# A minibinder against a DUF2493 domain-containing protein

Target, a DUF2493 domain-containing protein from Rhodocyclales: MRVIIAGSRAATNEQVLKALGSCPWSGLISCVVCGGARGADEFGAEWAREHKLEVAMYPADWKRYGRRAGPMRNKLMAENADGLIAVWDGGSRGTLNMLDTALQLGLRIFLLRTDLALFWEAPASGVREEAWEFAEERAAIMEFAGDLDTQQAELQAGLEARQRYAPPTINGDEK

Starting minibinder, 77 residues: MSFAERIFMKLLIYGFPSVDELIEEVKKHAPEEDKEELLRLLEKQRKKAGRKMTKEDLEELREFFREFGVRIGPVNV

Co-folded model of the target and the binder:
Amino acid sequence: MRVIIAGSRAATNEQVLKALGSCPWSGLISCVVCGGARGADEFGAEWAREHKLEVAMYPADWKRYGRRAGPMRNKLMAENADGLIAVWDGGSRGTLNMLDTALQLGLRIFLLRTDLALFWEAPASGVREEAWEFAEERAAIMEFAGDLDTQQAELQAGLEARQRYAPPTINGDEK
Amino acid sequence: MSFAERIFMKLLIYGFPSVDELIEEVKKHAPEEDKEELLRLLEKQRKKAGRKMTKEDLEELREFFREFGVRIGPVNV
Repeated sequence: MRVIIAGSRAATNEQVLKALGSCPWSGLISCVVCGGARGADEFGAEWAREHKLEVAMYPADWKRYGRRAGPMRNKLMAENADGLIAVWDGGSRGTLNMLDTALQLGLRIFLLRTDLALFWEAPASGVREEAWEFAEERAAIMEFAGDLDTQQAELQAGLEARQRYAPPTINGDEK
Repeated sequence: MSFAERIFMKLLIYGFPSVDELIEEVKKHAPEEDKEELLRLLEKQRKKAGRKMTKEDLEELREFFREFGVRIGPVNV
């Protein structure tokens, strides 16, 4: 599965790792979608590299789009992802925009509110719900068959779901 | 996600400034059996619109929304 890891610039690596460890579906992650910001974005990309996962970079084009660059990049990320893990201090407007965009596009969400010391989850909807259900069922089958342990089964299931279910694109798929 | 969970989600993300908009959403779209209780809760929150949500505010909301099957887990740092 392709998952955005985003959050406040003040988010620590410890907080990002806590969100990943608390998230019940983090094992299904096969690609981290990264916006290139400091803080949670950077720590999410580092975590992915340490776990030998793909990192898809979506930098904002501030020179071309000015203040709209961040929201435009966030929409592009959400259109190319299945889920969001957000580490949010309750105040960051960039993280609020990412959350709002992910909710509108039906992404699966795991939110850590660092200011309130709690987490919240939202289920995926639409075609993304089907992709997550496929991945979870596929991981369970591979683990039950005894050929793969839980970690291997989840990683492989996330890769297979990614190939079967393409997220929507901005302007249709030319390639 | 239930209607009640959607209302709680919006309070969690947008805070007390969203209360007036949420009241209108409940009036228009809430299941009839839930409408009175949700409106009563949101009207109680209206006076908080000028301030940030605290842990105490959150615990009050968690307890209320638990009756609607809404689940929030604690995070140990």

## The site

The binder's helix 1 lay across a largely hydrophobic patch formed by target Trp88, Leu96, Leu103 and Trp120. Its short strand paired with the target's strand at Phe119, its helix 4 rested on target Leu116 and Leu118, and its tail reached target Lys18. All structures and binding effects here were computed and would need testing by experiment.

## Helix 1 and the tail

With I13D, the binder was predicted to bind less tightly than the starting design. Binder Ile13 had packed against target Trp88 and Leu96, and the mutant could not be placed reliably. Burying a carboxylate among these nonpolar side chains was probably too costly.

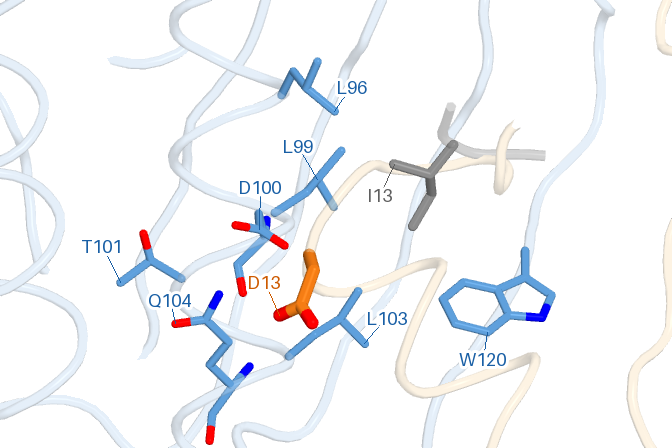
I13D laid onto the earlier pose near target Leu96, Leu99, Asp100 and Leu103, with the old side chain gray, the new one orange and target residues blue. Only one of the repeated predictions is pictured each time, with dashes for its possible hydrogen bonds; the discussion ignores those that don't recur across predictions.

N76I, in the binder's tail, left predicted binding about as it was, so the start remained the running best. Binder Asn76 had made a backbone hydrogen bond to target Lys18, whereas isoleucine held no lasting contact. That bond seemed dispensable.

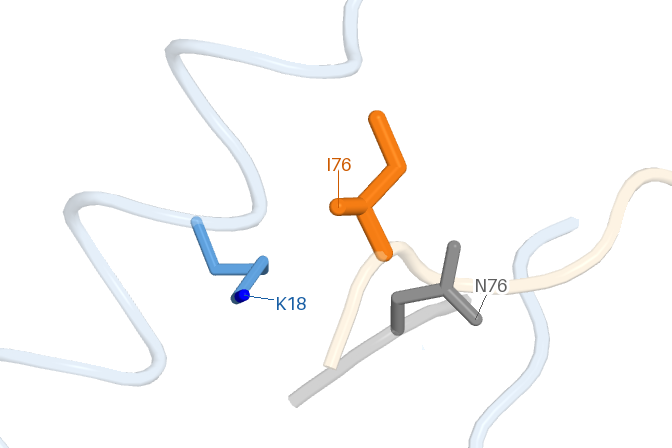
N76I beside target Lys18.

Introducing Y14M into helix 1 decreased the predicted affinity. Binder Tyr14 had lain against target Leu96 and hydrogen-bonded to target Asp100, and the mutant's position was uncertain. Methionine is hydrophobic but has neither the ring nor the hydroxyl, which may both have mattered.

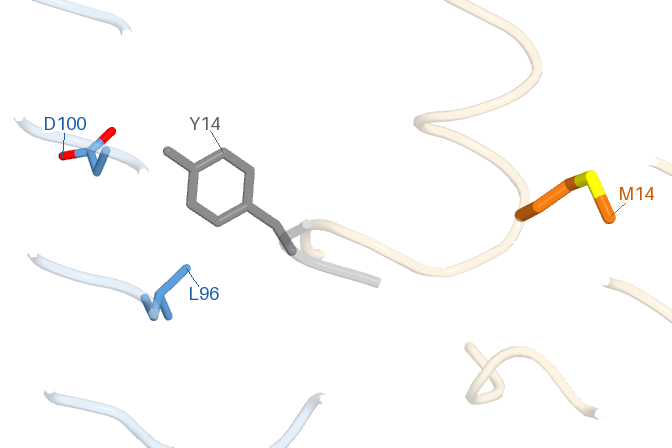
Y14M laid onto the earlier pose, with target Leu96 and Asp100.

## Helices 1 and 4

For modelled binding, M9Q together with L58K was detrimental. Binder Met9 had contacted target Leu103 and Trp120, while binder Leu58 in helix 4 had covered target Leu116 and Leu118. No dependable complex emerged. Both replacements brought polar groups to nonpolar surfaces, so either could have been responsible.

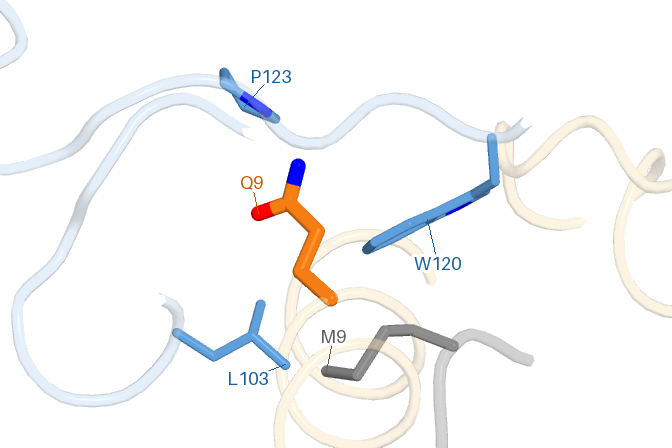
M9Q laid onto the earlier pose, with target Leu103, Trp120 and Pro123.

K55F, in helix 4, was predicted to be indistinguishable from the running best and was not kept. Binder Lys55 had leaned on target Leu116, and the phenylalanine met Leu118 instead. The binder's strand gained contacts with target Trp120 and Glu121, while binder Leu12 stopped packing against target Arg113, with no clear net benefit.

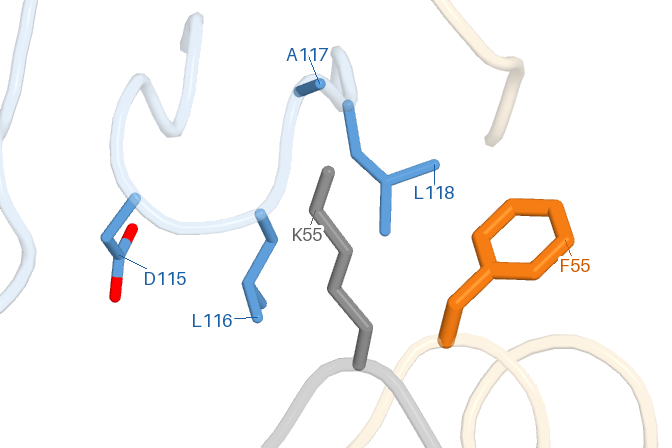
K55F beside target Leu116 and Leu118.

With M9A, the binder appeared in the model to bind far more tightly, and this mutant became the running best. Alanine still touched target Leu103 and Trp120. Binder Ile13 now reached Leu103 too, and binder Arg71 formed a backbone hydrogen bond with target Glu121, although Leu12 lost its packing on target Arg113. The smaller side chain may have let helix 1 settle better against the target.

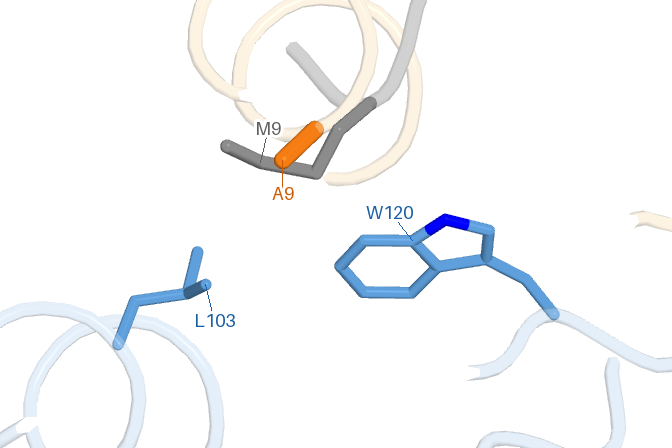
M9A with target Leu103 and Trp120.

The neighboring replacement F8R greatly weakened predicted binding. Binder Phe8 had packed against target Trp120, and with arginine there was no trustworthy placement. A flexible, charged side chain was presumably a poor substitute for an aromatic ring against the indole.

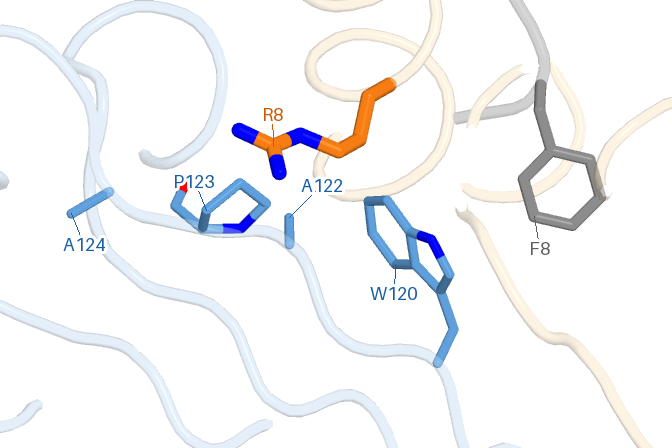
F8R laid onto the earlier pose, with target Trp120, Ala122 and Pro123.

## The chain ends and the hydrophobic faces

Introducing Y14I and V77F together sharply decreased the computed affinity. Binder Tyr14 had packed against target Leu96 and Asp100 and hydrogen-bonded to the latter, while the terminal Val77 had only grazed target Lys18. The mutant had no well-defined binding mode. Losing the tyrosine was a plausible cause, given Y14M, but neither replacement was tested alone.

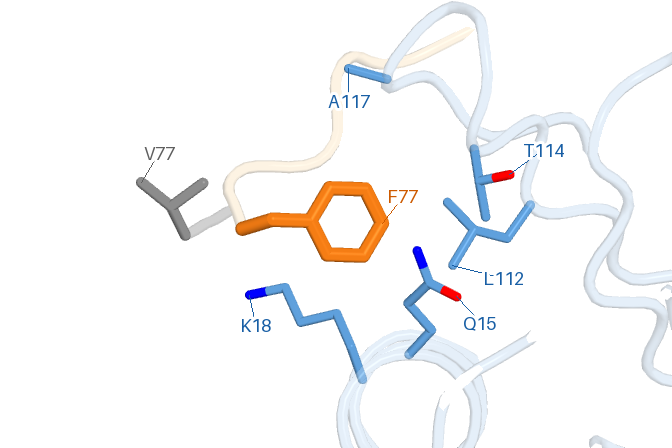
V77F near target Lys18, Leu112, Thr114 and Ala117.

For predicted binding, M1F at the N-terminus was strongly detrimental. Binder Met1 had touched target Leu103, and phenylalanine kept that contact while adding target Ala122, Pro123 and Ser125. However, binder Ile13 left target Leu96, and binder Asn76 lost its bond to target Lys18. The ring may have gained its peripheral contacts by shifting the rest of the binder.

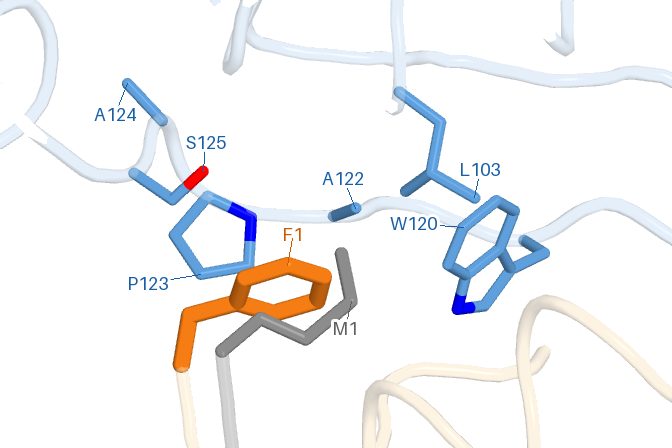
M1F with target Leu103, Ala122, Pro123 and Ser125.

L58F with G73S was modelled as about level with the running best and was set aside. Binder Leu58 had contacted only target Leu118 at this stage, whereas phenylalanine reached Leu116 as well. In the binder's strand, serine preserved Gly73's backbone pairing with target Phe119, as expected for a bond that needs no side chain. Packing was gained at target Arg113, but tail contacts with target Lys18 were lost.

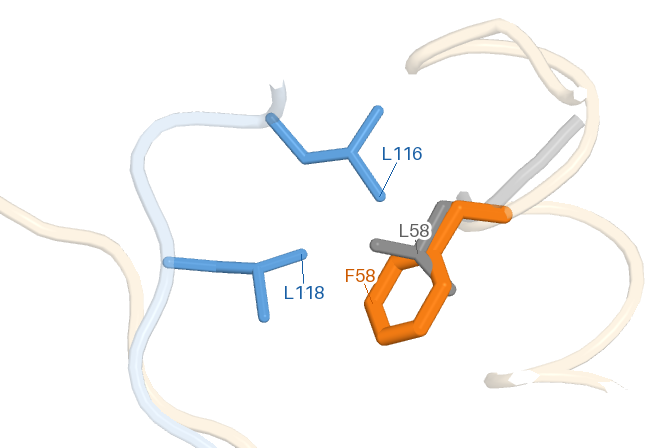
L58F against target Leu116 and Leu118.

With L12E, the binder was expected to bind far less tightly. Binder Leu12 in helix 1 had nestled against target Leu111 and Trp120, with a backbone hydrogen bond to target Arg113. The mutant could not be positioned with confidence. Any attraction to the arginine apparently failed to offset putting a charge in a hydrophobic spot.

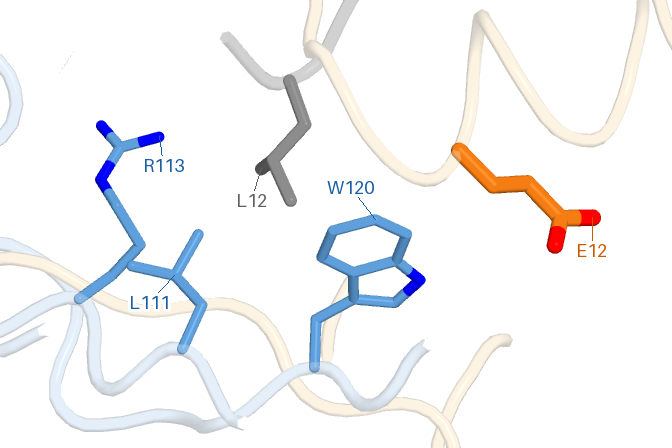
L12E laid onto the earlier pose, with target Leu111, Arg113 and Trp120.

## The paired strand

P74F, in the binder's strand, greatly strengthened predicted binding and joined M9A in the running best. Binder Pro74 had merely brushed target Ala117, Leu118 and Phe119. Phenylalanine packed against Leu118, and binder Glu5 gained a hydrogen bond to target Trp120. The ring probably covered the leucine better, and removing proline may also have favored a regular strand.

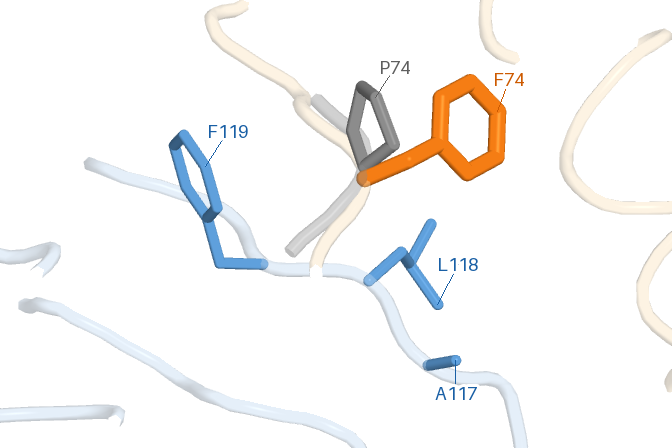
P74F beside target Ala117, Leu118 and Phe119.

Introducing R71K lowered the predicted affinity. Binder Arg71 had met target Glu121 through a backbone hydrogen bond, packing and a salt bridge. Lysine retained only the backbone bond, and binder Val75 lost contact with target Leu118. Positive charge alone seemed insufficient, perhaps because arginine's longer, forked side chain reached the carboxylate more easily.

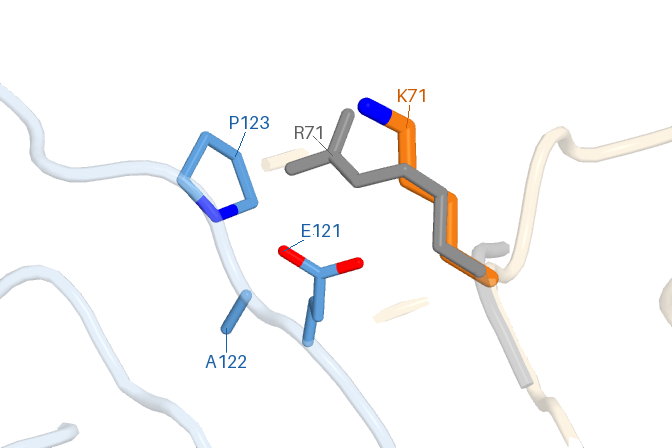
R71K with target Glu121, Ala122 and Pro123.

For computed binding, R71K combined with F74W was also detrimental. Lysine kept the backbone bond and packing with target Glu121 but again lacked the salt bridge. Tryptophan lay on target Leu118, as phenylalanine had, and binder Glu5 lost its bond to target Trp120. Since R71K was unfavorable alone, the tryptophan's own effect remained unclear.

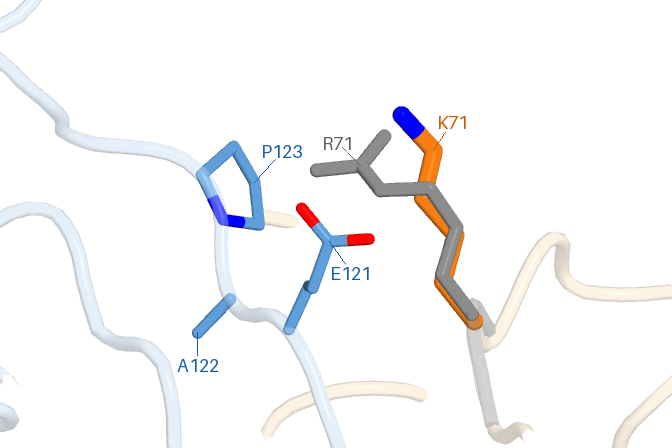
R71K in the double mutant, with target Glu121, Ala122 and Pro123.

## The helical contacts

I13L was predicted to be roughly equal to the running best, which stayed unchanged. Binder Ile13 had touched target Leu96, Leu99 and Leu103, and leucine kept the first two. Binder Lys10 gained a salt bridge to target Asp100, while Val75 came off target Leu118. Set beside I13D, this suggested that hydrophobic character mattered more here than exact branching.

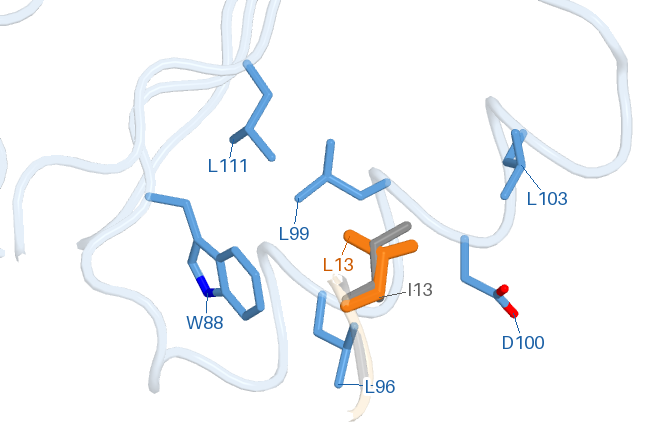
I13L among target Leu96, Leu99, Asp100 and Leu103.

With L12E and L58K together, the binder appeared far weaker in the model. Binder Leu12 had packed against target Leu111 and Trp120, and Leu58 against target Leu116 and Leu118. With charges at both positions, no reliable arrangement was found. L12E alone had already caused a large predicted loss, so this said little about Lys58.

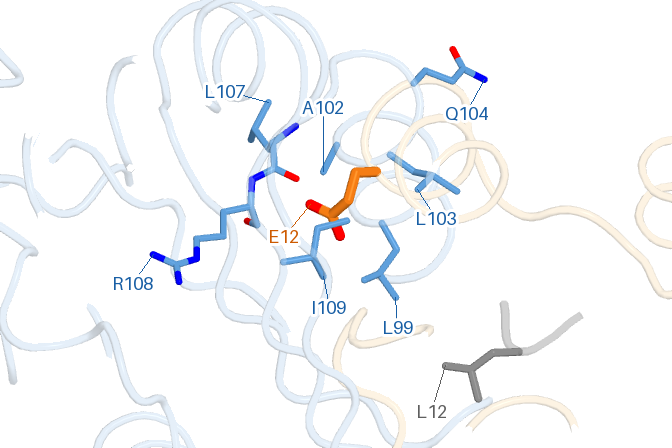
L12E in the double mutant, laid onto the earlier pose, with target Leu99, Leu103, Leu107 and Arg108.

K55I, in helix 4, weakened predicted binding. Both lysine and isoleucine only skimmed target Leu116, so the added hydrophobicity brought no new packing. Binder Glu5 lost its hydrogen bond to target Trp120, but the local contacts did not explain the decline.

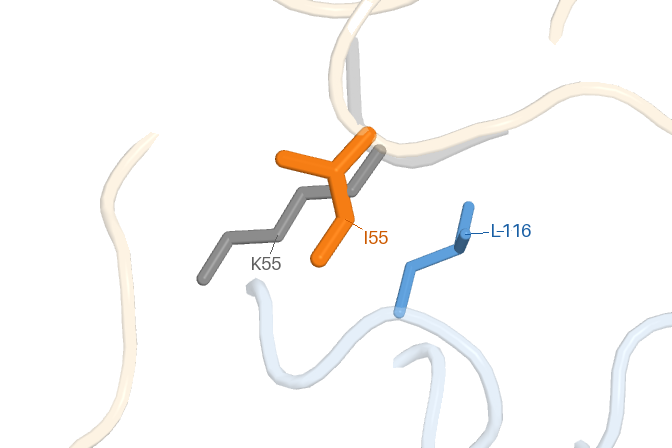
K55I beside target Leu116.

Introducing E21K and L58M increased the predicted affinity, and both were carried forward. Binder position 21, in helix 2, made no persistent target contact with either side chain. Met58 covered target Leu116 and Leu118, as leucine had. A more adaptable fit or the change in overall charge could have helped, but the contacts did not show why, and neither replacement was isolated.

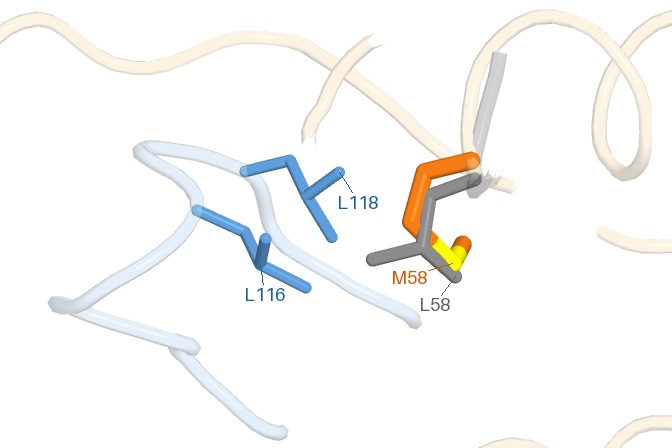
L58M against target Leu116 and Leu118.

## What the target wants

The best design carried M9A, E21K, L58M and P74F. It was predicted to bind far better than the start, with a confidently modelled interface.

Final sequence: MSFAERIFAKLLIYGFPSVDKLIEEVKKHAPEEDKEELLRLLEKQRKKAGRKMTKEDMEELREFFREFGVRIGFVNV

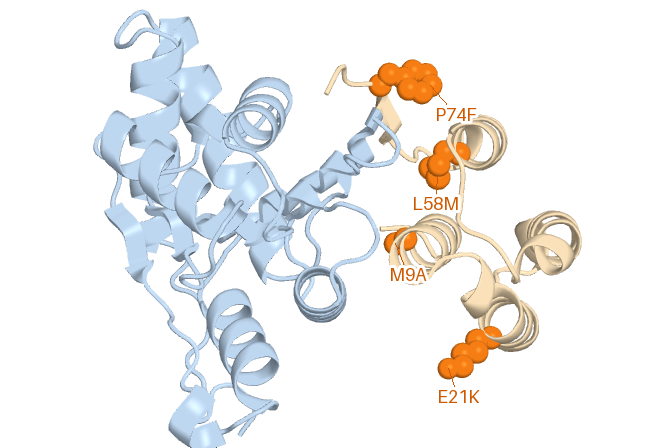
The final complex, with the target pale blue, the binder pale orange and side chains that differ from the start as orange spheres.

The predictions favored a closely fitting nonpolar face on helix 1. That meant an aromatic ring at binder position 8 against target Trp120, a small alanine at 9, leucine at 12 against target Leu111 and Trp120, and isoleucine or leucine at 13 against target Leu96 and Leu99. Tyrosine at 14 supplied both packing and a hydrogen bond to target Asp100.

Along the target's strand, they favored backbone pairing from binder positions 71, 73 and 75 to target Glu121, Phe119 and Ala117. Arginine at 71 added a salt bridge, and phenylalanine at 74 covered target Leu118. Every running best had a hydrophobic residue at 58, over the Leu116 and Leu118 patch.

The changes to avoid, by these predictions, were charges at binder positions 8, 12 and 13, loss of Tyr14, lysine at 71 and a bulky ring at 1. Hydrophobic replacements at 55 and 76 offered no predicted gain.